The target is a nuclease from Alphaproteobacteria, or possibly one domain of it. Its binding site spans several strands and the neighboring loops and helices, mixing aromatic and charged side chains.

Target sequence: MPAYLQNGSRFTGPVSYVGDGDSLCVALGASTDRWVEVRLEDFYAPELHAPGGAQAKAALERIASGKTISCIADHQSHDRVVARCALGGRSVGDMMRAAGISEGGNGR

Starting minibinder, 93 residues: DIKERLKRAAKRLLELYEIIKETKENLSEDLEIEFKHIENLIEAFFKEFGKKFLSYSDNIPDGKSKGNEEQILQLADFIEKKAKRLLSRIKSQ

Folding the sequences together gives this model.
Amino acid sequence: MPAYLQNGSRFTGPVSYVGDGDSLCVALGASTDRWVEVRLEDFYAPELHAPGGAQAKAALERIASGKTISCIADHQSHDRVVARCALGGRSVGDMMRAAGISEGGNGR
Amino acid sequence: DIKERLKRAAKRLLELYEIIKETKENLSEDLEIEFKHIENLIEAFFKEFGKKFLSYSDNIPDGKSKGNEEQILQLADFIEKKAKRLLSRIKSQ
């Protein structure tokens, strides 16, 4: 994970993997060493195994999986980048809320 | 053969998971969060692995085998790297 991914730095790439309703990977290159795991800054999904969690993951997959997204990195939390991400200029967090996904977690 | 690669990847992930479980003691909050996240990733891999493996090995008609096996293998490789880093951090904690 590049150290510059913080403090408002922008990065763009295809979504290679969706972990849960507020986590996904952006591939900055073909090697998995170039995969950046993102925790969404502006959306707090239910935990994967809590009520609503599987629905939140499925919604994020429909919105973002396989698509190229653009993100603005806020900070790094160990192995993850906390970021706001957008598709075609629309916030992914806003798209999740528009899809009716309830926020329920403490984030992280 | 891509199915054999998936099977080997699954075995390596299970072995790493068991090693981490046997090694972890008194994890810091950051390491506990990372461990839970890796558990979720491993679960996701095994859901995709189970779909591919069952459709192949049980003579079920191939209506569920999509062309994403390479991405599932990349996911396994990514998880394996994260798990090895976590194990290293636990041992140096």

All structures and effects on binding described here are computed predictions, not laboratory measurements. Each mutant is compared with the template, the best design so far. Changes are always in the binder, and target residues are marked as such.

Q: On helix 2, Ile33 grazes target Arg80 and Arg108, and Glu34 lies near target Asp79. On helix 3, Lys81 bonds to target Thr32 and Asp33, and Arg85 pairs with target Asp79. What does p.Ile33Phe/p.Glu34Leu/p.Lys81Asn/p.Arg85Glu do?

A: Predicted binding is weaker. The mutant cannot be placed reliably, so its contacts are unknown. Losing the charged partners of target Asp33 and Asp79 may contribute.

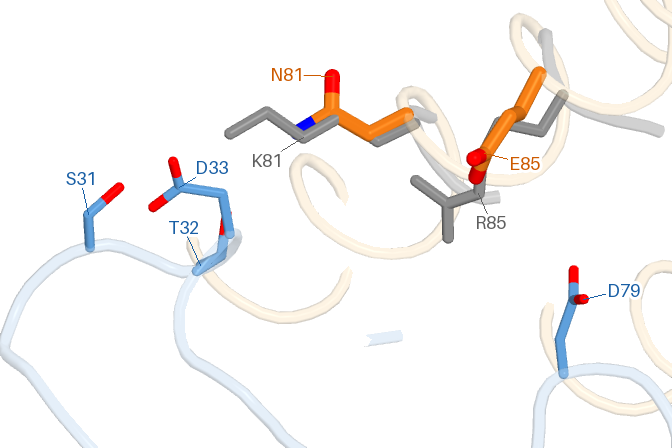
p.Lys81Asn/p.Arg85Glu near target Thr32, Asp33 and Asp79, with old side chains gray, new ones orange and target residues blue. In every panel, a dashed line is a polar contact in that particular model; the text counts only contacts that most of the models share.

Q: Glu43 on helix 2 hydrogen-bonds to target His49. On helix 3, Phe78 rests against target Cys25, Thr32 and Trp35, Lys82 pairs with target Glu37 and Asp79, and Arg89 bonds to target His78. How does p.Glu43Asp/p.Phe78Glu/p.Lys82Glu/p.Arg89Asn fare?

A: It comes out far behind in the prediction, with no dependable binding position. Glu78 probably suits the largely nonpolar patch poorly, and Glu82 would face acids, though neither change is isolated.

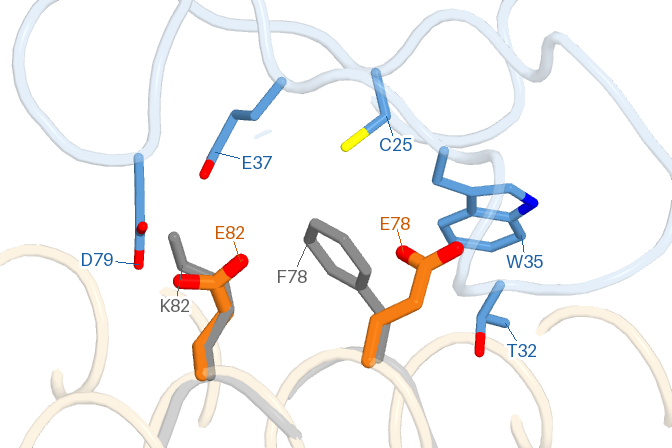
p.Phe78Glu/p.Lys82Glu laid onto the template's pose, with target Cys25, Trp35, Glu37 and Asp79.

Q: Ala44 on helix 2 just reaches target Tyr17. What follows from p.Ala44Ser?

A: Predicted binding is about the same. Ser44 only brushes target Tyr17 and Lys57, so its hydroxyl seems to add little.

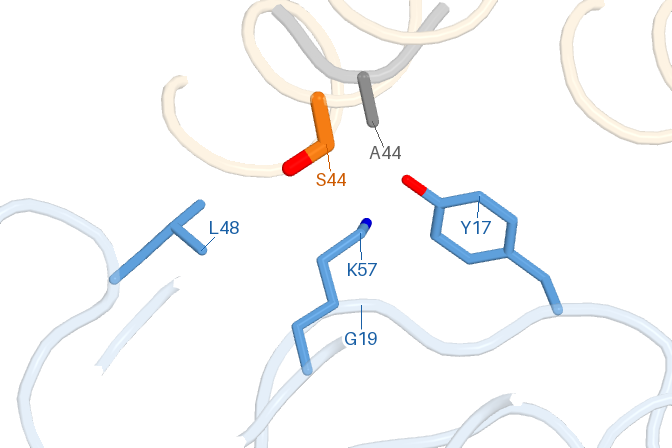
p.Ala44Ser with target Tyr17, Gly19, Leu48 and Lys57.

Q: Along helix 3, Gln71 bonds to the backbone of target Ser16, Leu75 touches target Tyr17, Phe78 covers the target's Trp35 patch, and Lys81 pairs with target Asp33. What about p.Gln71Gly/p.Leu75Ile/p.Phe78Glu/p.Lys81Phe?

A: The set is predicted to destabilize the complex greatly, and no trustworthy arrangement emerges. Trading a ring for a charge at position 78 is again a suspect, alongside the removal of Lys81's charge.

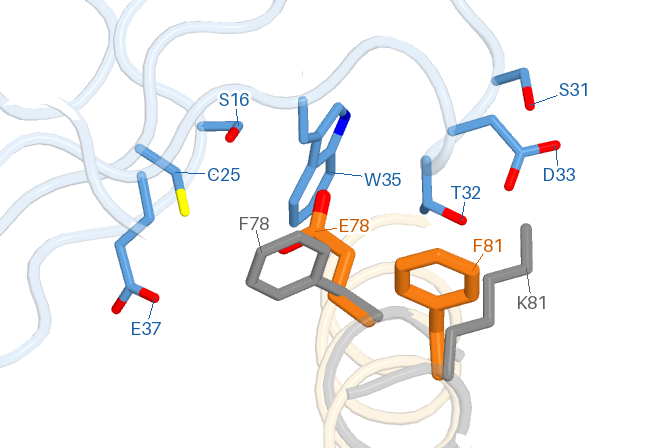
p.Phe78Glu/p.Lys81Phe laid onto the template's pose, with target Cys25, Thr32, Asp33 and Trp35.

Q: Asn40 on helix 2 leans on target Leu48, and Arg85 forms a salt bridge with target Asp79. Where does p.Asn40Tyr/p.Arg85Ser land?

A: It is roughly level with the template in the prediction. Tyr40 still touches target Leu48 and hydrogen-bonds to target Asp20 and the Gly19 backbone, while Ser85 has no lasting partner. Gain and loss may cancel.

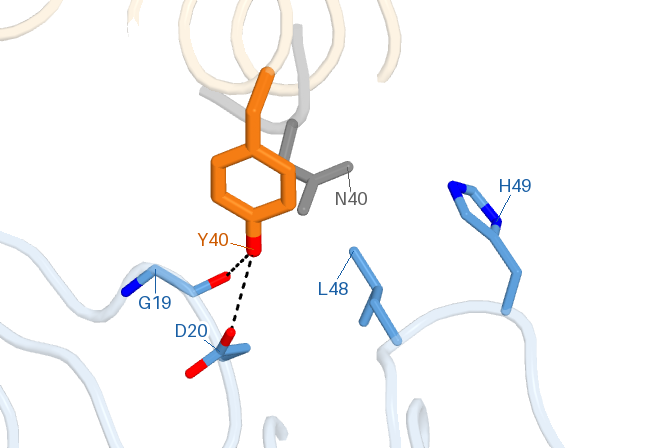
p.Asn40Tyr with target Gly19, Asp20, Leu48 and His49.

Q: Ile2 on helix 1 makes no consistent target contact. What is the effect of p.Ile2Lys?

A: The prediction hardly moves. Lys2 finds no partner either, presumably because it lies away from the interface.

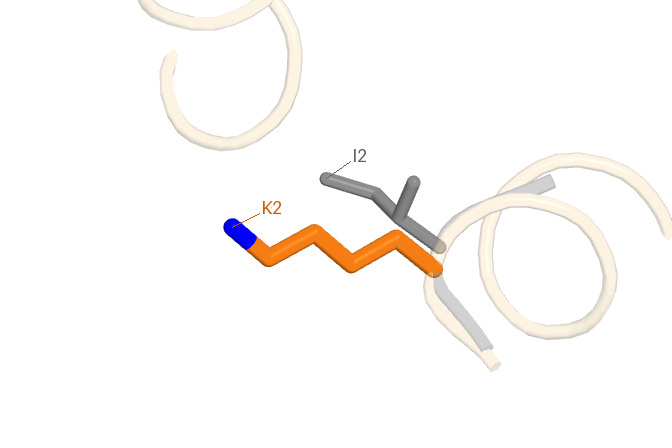
p.Ile2Lys, with no target residue close enough to draw.

Q: Phe78 sits against target Cys25, Thr32 and Trp35. What happens with p.Phe78Asn alone?

A: This is predicted to diminish binding sharply, leaving the binder's placement uncertain. The single change isolates position 78: a small polar amide probably cannot cover the nonpolar surface that the ring does.

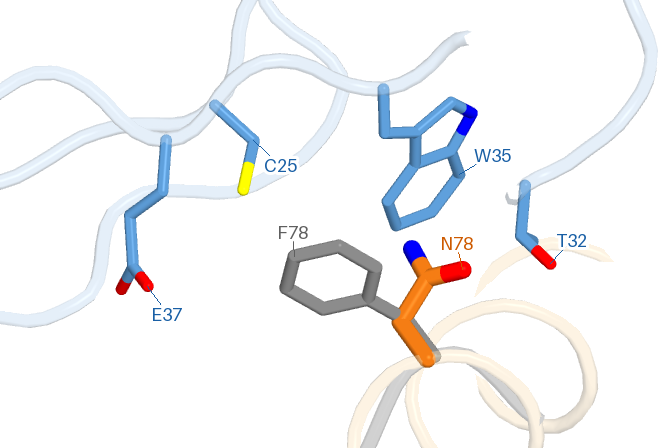
p.Phe78Asn laid onto the template's pose, with target Cys25, Thr32 and Trp35.

Q: Glu39 on helix 2 has no regular partner on the target. How does p.Glu39Arg compare?

A: It comes out far ahead in the prediction and becomes the template. Arg39 has no regular partner either, so its own contacts do not explain the result. Elsewhere, Glu48 gains bonds to target Tyr17 and Lys57, and Asp30 meets target His78, while some other packing is lost. The charge reversal may act indirectly.

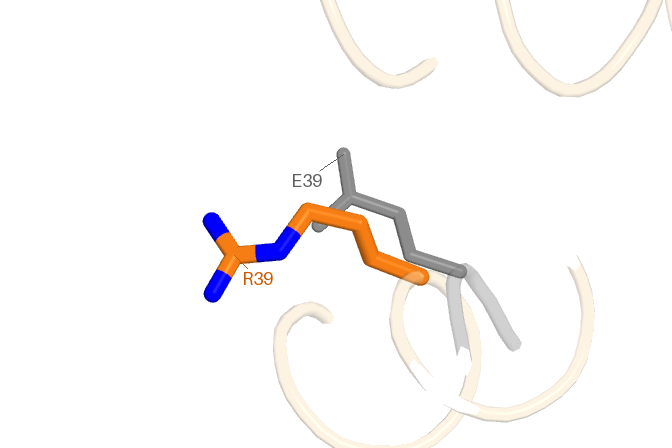
p.Glu39Arg, with no target residue near enough to show.

Q: Asp1, Arg5 and Arg39 lack steady target contacts, while Glu48 on helix 2 bonds to target Tyr17 and Lys57, near target Glu61. What does p.Asp1Ser/p.Arg5Lys/p.Arg39Glu/p.Glu48Arg do?

A: Predicted binding is much weaker. Arg48 merely skims target Tyr17, and the other new residues engage nothing. Restoring Glu39 and removing the acid that paired with target Lys57 could both contribute.

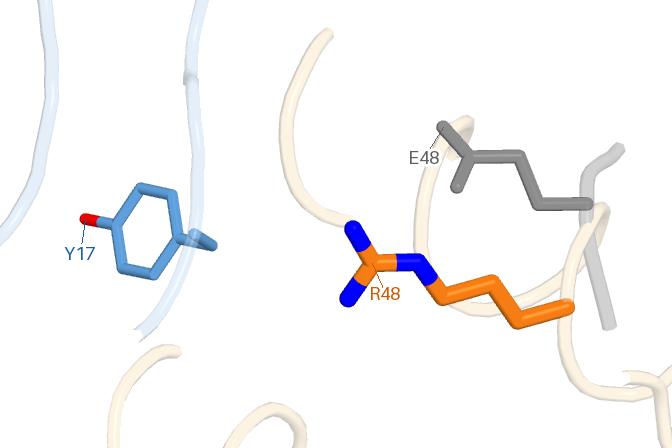
p.Glu48Arg beside target Tyr17, with the old binder laid onto the new pose.

Q: On helix 2, His37 hydrogen-bonds to target Glu37 and Arg80, and Ala44 lightly touches target Tyr17 and Leu48. What comes of p.His37Phe/p.Ala44Asp?

A: The pair is predicted to boost binding, and both changes carry forward. The binder shifts, with Phe37 lying against target Tyr17, Ser23, Cys25 and Glu37. Asp44 takes over from Glu48 the hydrogen bond to target Tyr17 and the salt bridge to target Lys57, while Asp30 now bonds to target Ser77 and Arg80. Ring packing across the strands and the new polar bonds may both help.

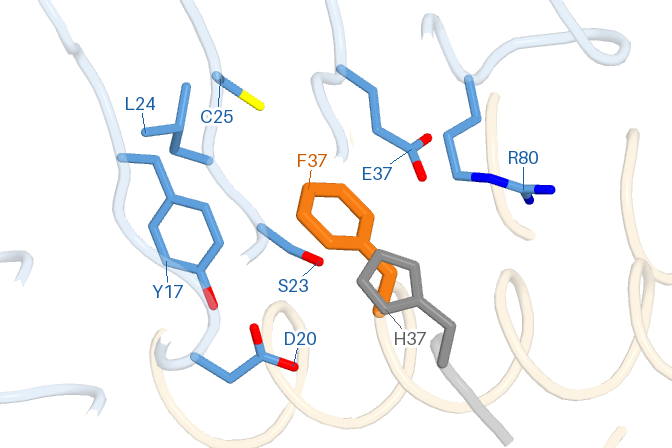
p.His37Phe with target Tyr17, Ser23, Cys25, Glu37 and Arg80.

Q: Thr23 on helix 1 and Glu32 and Tyr56 on helix 2 have no lasting target contacts. Gln74 on helix 3 makes a backbone hydrogen bond with target Thr32. How does p.Thr23Asn/p.Glu32Tyr/p.Tyr56Glu/p.Gln74Lys fare?

A: Predicted binding is stronger, and all four changes join the template. Lys74 lies along target Thr32 and Trp35 and bonds to the backbone of target Ala30, plausibly using both its long hydrocarbon stem and its amine. Leu31 also gains contact with target His78. The other new residues stay unengaged, but indirect contributions cannot be excluded.

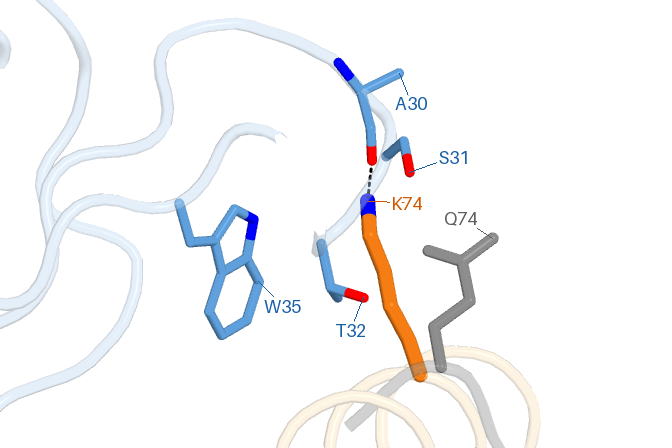
p.Gln74Lys with target Ala30, Thr32 and Trp35.

Q: Phe37 covers target Tyr17, Ser23, Cys25 and Glu37, and Asp77 on helix 3 hydrogen-bonds to target Thr32. What follows from p.Phe37Gln/p.Asp77Tyr?

A: The mutant falls far behind in the prediction. Gln37 rests on target Arg80 instead, and Tyr77 holds no steady contact. Uncovering the strands and losing the hydrogen bond are both likely costs.

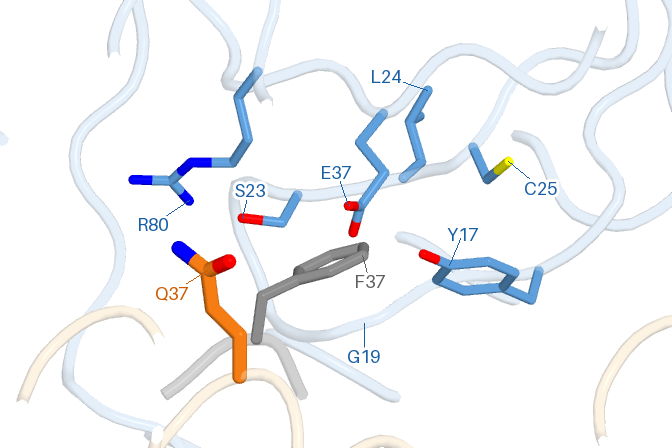
p.Phe37Gln with target Tyr17, Ser23, Cys25, Glu37 and Arg80.

Q: Ile33 presses against target Arg80, and Leu75 now only grazes target Tyr17 and Trp35. What about p.Ile33Ala/p.Leu75Ile?

A: Predicted binding is essentially unchanged, and the template stays. Ala33 still reaches target Arg80, and Ile75 meets target Trp35, suggesting some freedom in nonpolar size and shape here.

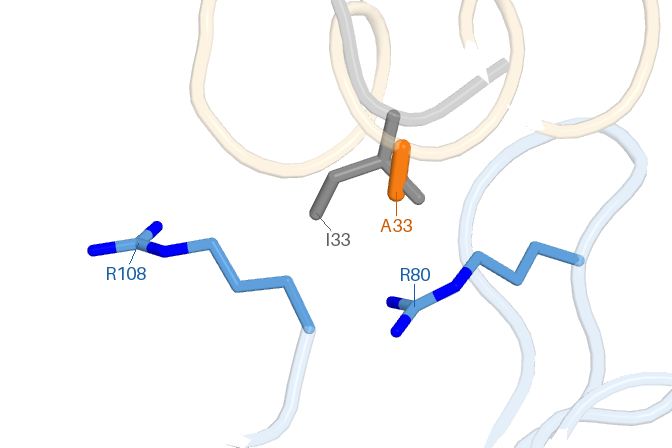
p.Ile33Ala with target Arg80 and Arg108.

Q: Glu34 touches target Asp79 and bonds to the backbone of target Arg80. Phe37 and Phe78 both contact target Cys25 and its surroundings, and Arg89 engages target His78 and Asp79. Where does p.Glu34Asp/p.Phe37Leu/p.Phe78Tyr/p.Arg89Trp land?

A: It is predicted to destabilize the complex. Asp34 pairs with target Arg80, and Tyr78 keeps the ring's packing while bonding to target Glu37. However, Leu37 gives up target Tyr17 and Cys25, and Trp89 touches target Met1, His78 and Asp79 without a salt bridge. These losses may outweigh the gains, though no single change can be blamed.

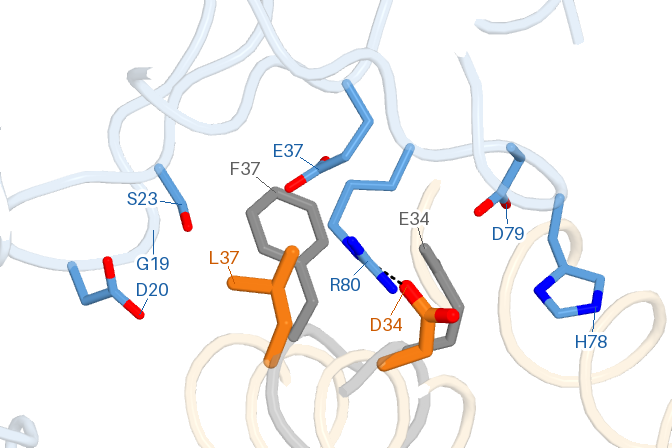
p.Glu34Asp/p.Phe37Leu with target Gly19, Ser23, Glu37, Asp79 and Arg80.

Q: Ile33 contacts target Arg80, whereas Phe49, further along helix 2, has no consistent target partner. What does p.Ile33Ala/p.Phe49Tyr do?

A: The prediction is about even, so neither change is kept. Ala33 again retains its contact and Tyr49 makes none, so bulk at position 33 appears dispensable.

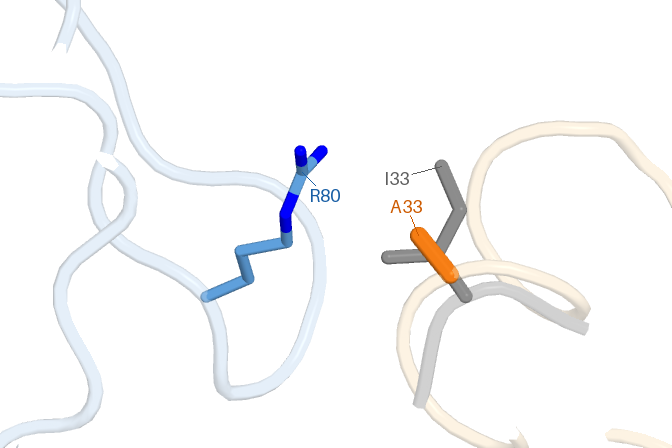
p.Ile33Ala beside target Arg80.

Q: Leu31 on helix 2 rests against target His78. How does p.Leu31Glu compare?

A: Predicted binding is far weaker. Glu31 loses that contact, Glu34 loses its bond to target Arg80, and Phe37 leaves target Tyr17. The leucine may help seat helix 2 in a way that a charged side chain cannot.

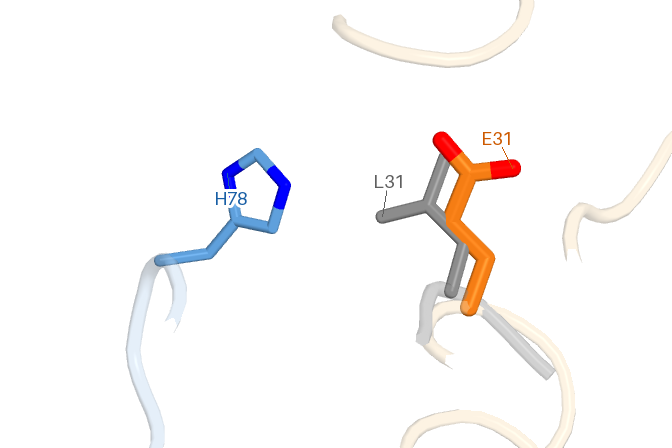
p.Leu31Glu beside target His78.

The best design carries p.Thr23Asn/p.Glu32Tyr/p.His37Phe/p.Glu39Arg/p.Ala44Asp/p.Tyr56Glu/p.Gln74Lys. It comes out far ahead of the start in the prediction, with a confidently modelled interface.

Final sequence: DIKERLKRAAKRLLELYEIIKENKENLSEDLYIEFKFIRNLIEDFFKEFGKKFLSESDNIPDGKSKGNEEQILKLADFIEKKAKRLLSRIKSQ

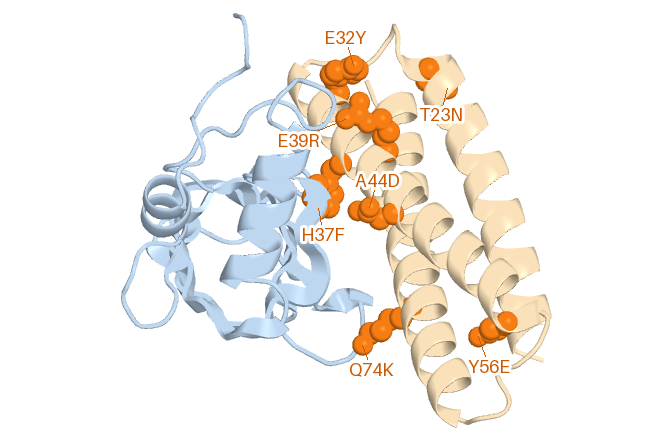
The final complex, with the target pale blue, the binder pale orange and side chains that differ from the start as orange spheres.

The predictions favor an interface carried by binder helices 2 and 3. Single changes give the clearest support to Phe78 against target Cys25, Thr32 and Trp35, to nonpolar Leu31 against target His78, and to arginine over glutamate at position 39. Arg39 touches target His49 in the final complex, although its predicted benefit appears before that contact does.

Grouped changes suggest a phenyl ring at position 37 over target Tyr17 and Cys25, an acid at 44 facing target Tyr17 and Lys57, and lysine at 74 beside target Trp35. They also favor keeping Lys81, Lys82, Arg85 and Arg89 positive opposite target Asp33, Glu37 and Asp79, though Ser85 is tolerated alongside Tyr40. Position 33 accepts alanine, and 75 isoleucine. The predictions argue against replacing the rings at 37 and 78 with amides, putting glutamate at 31 or 78, and turning helix 3's positive charges into acids.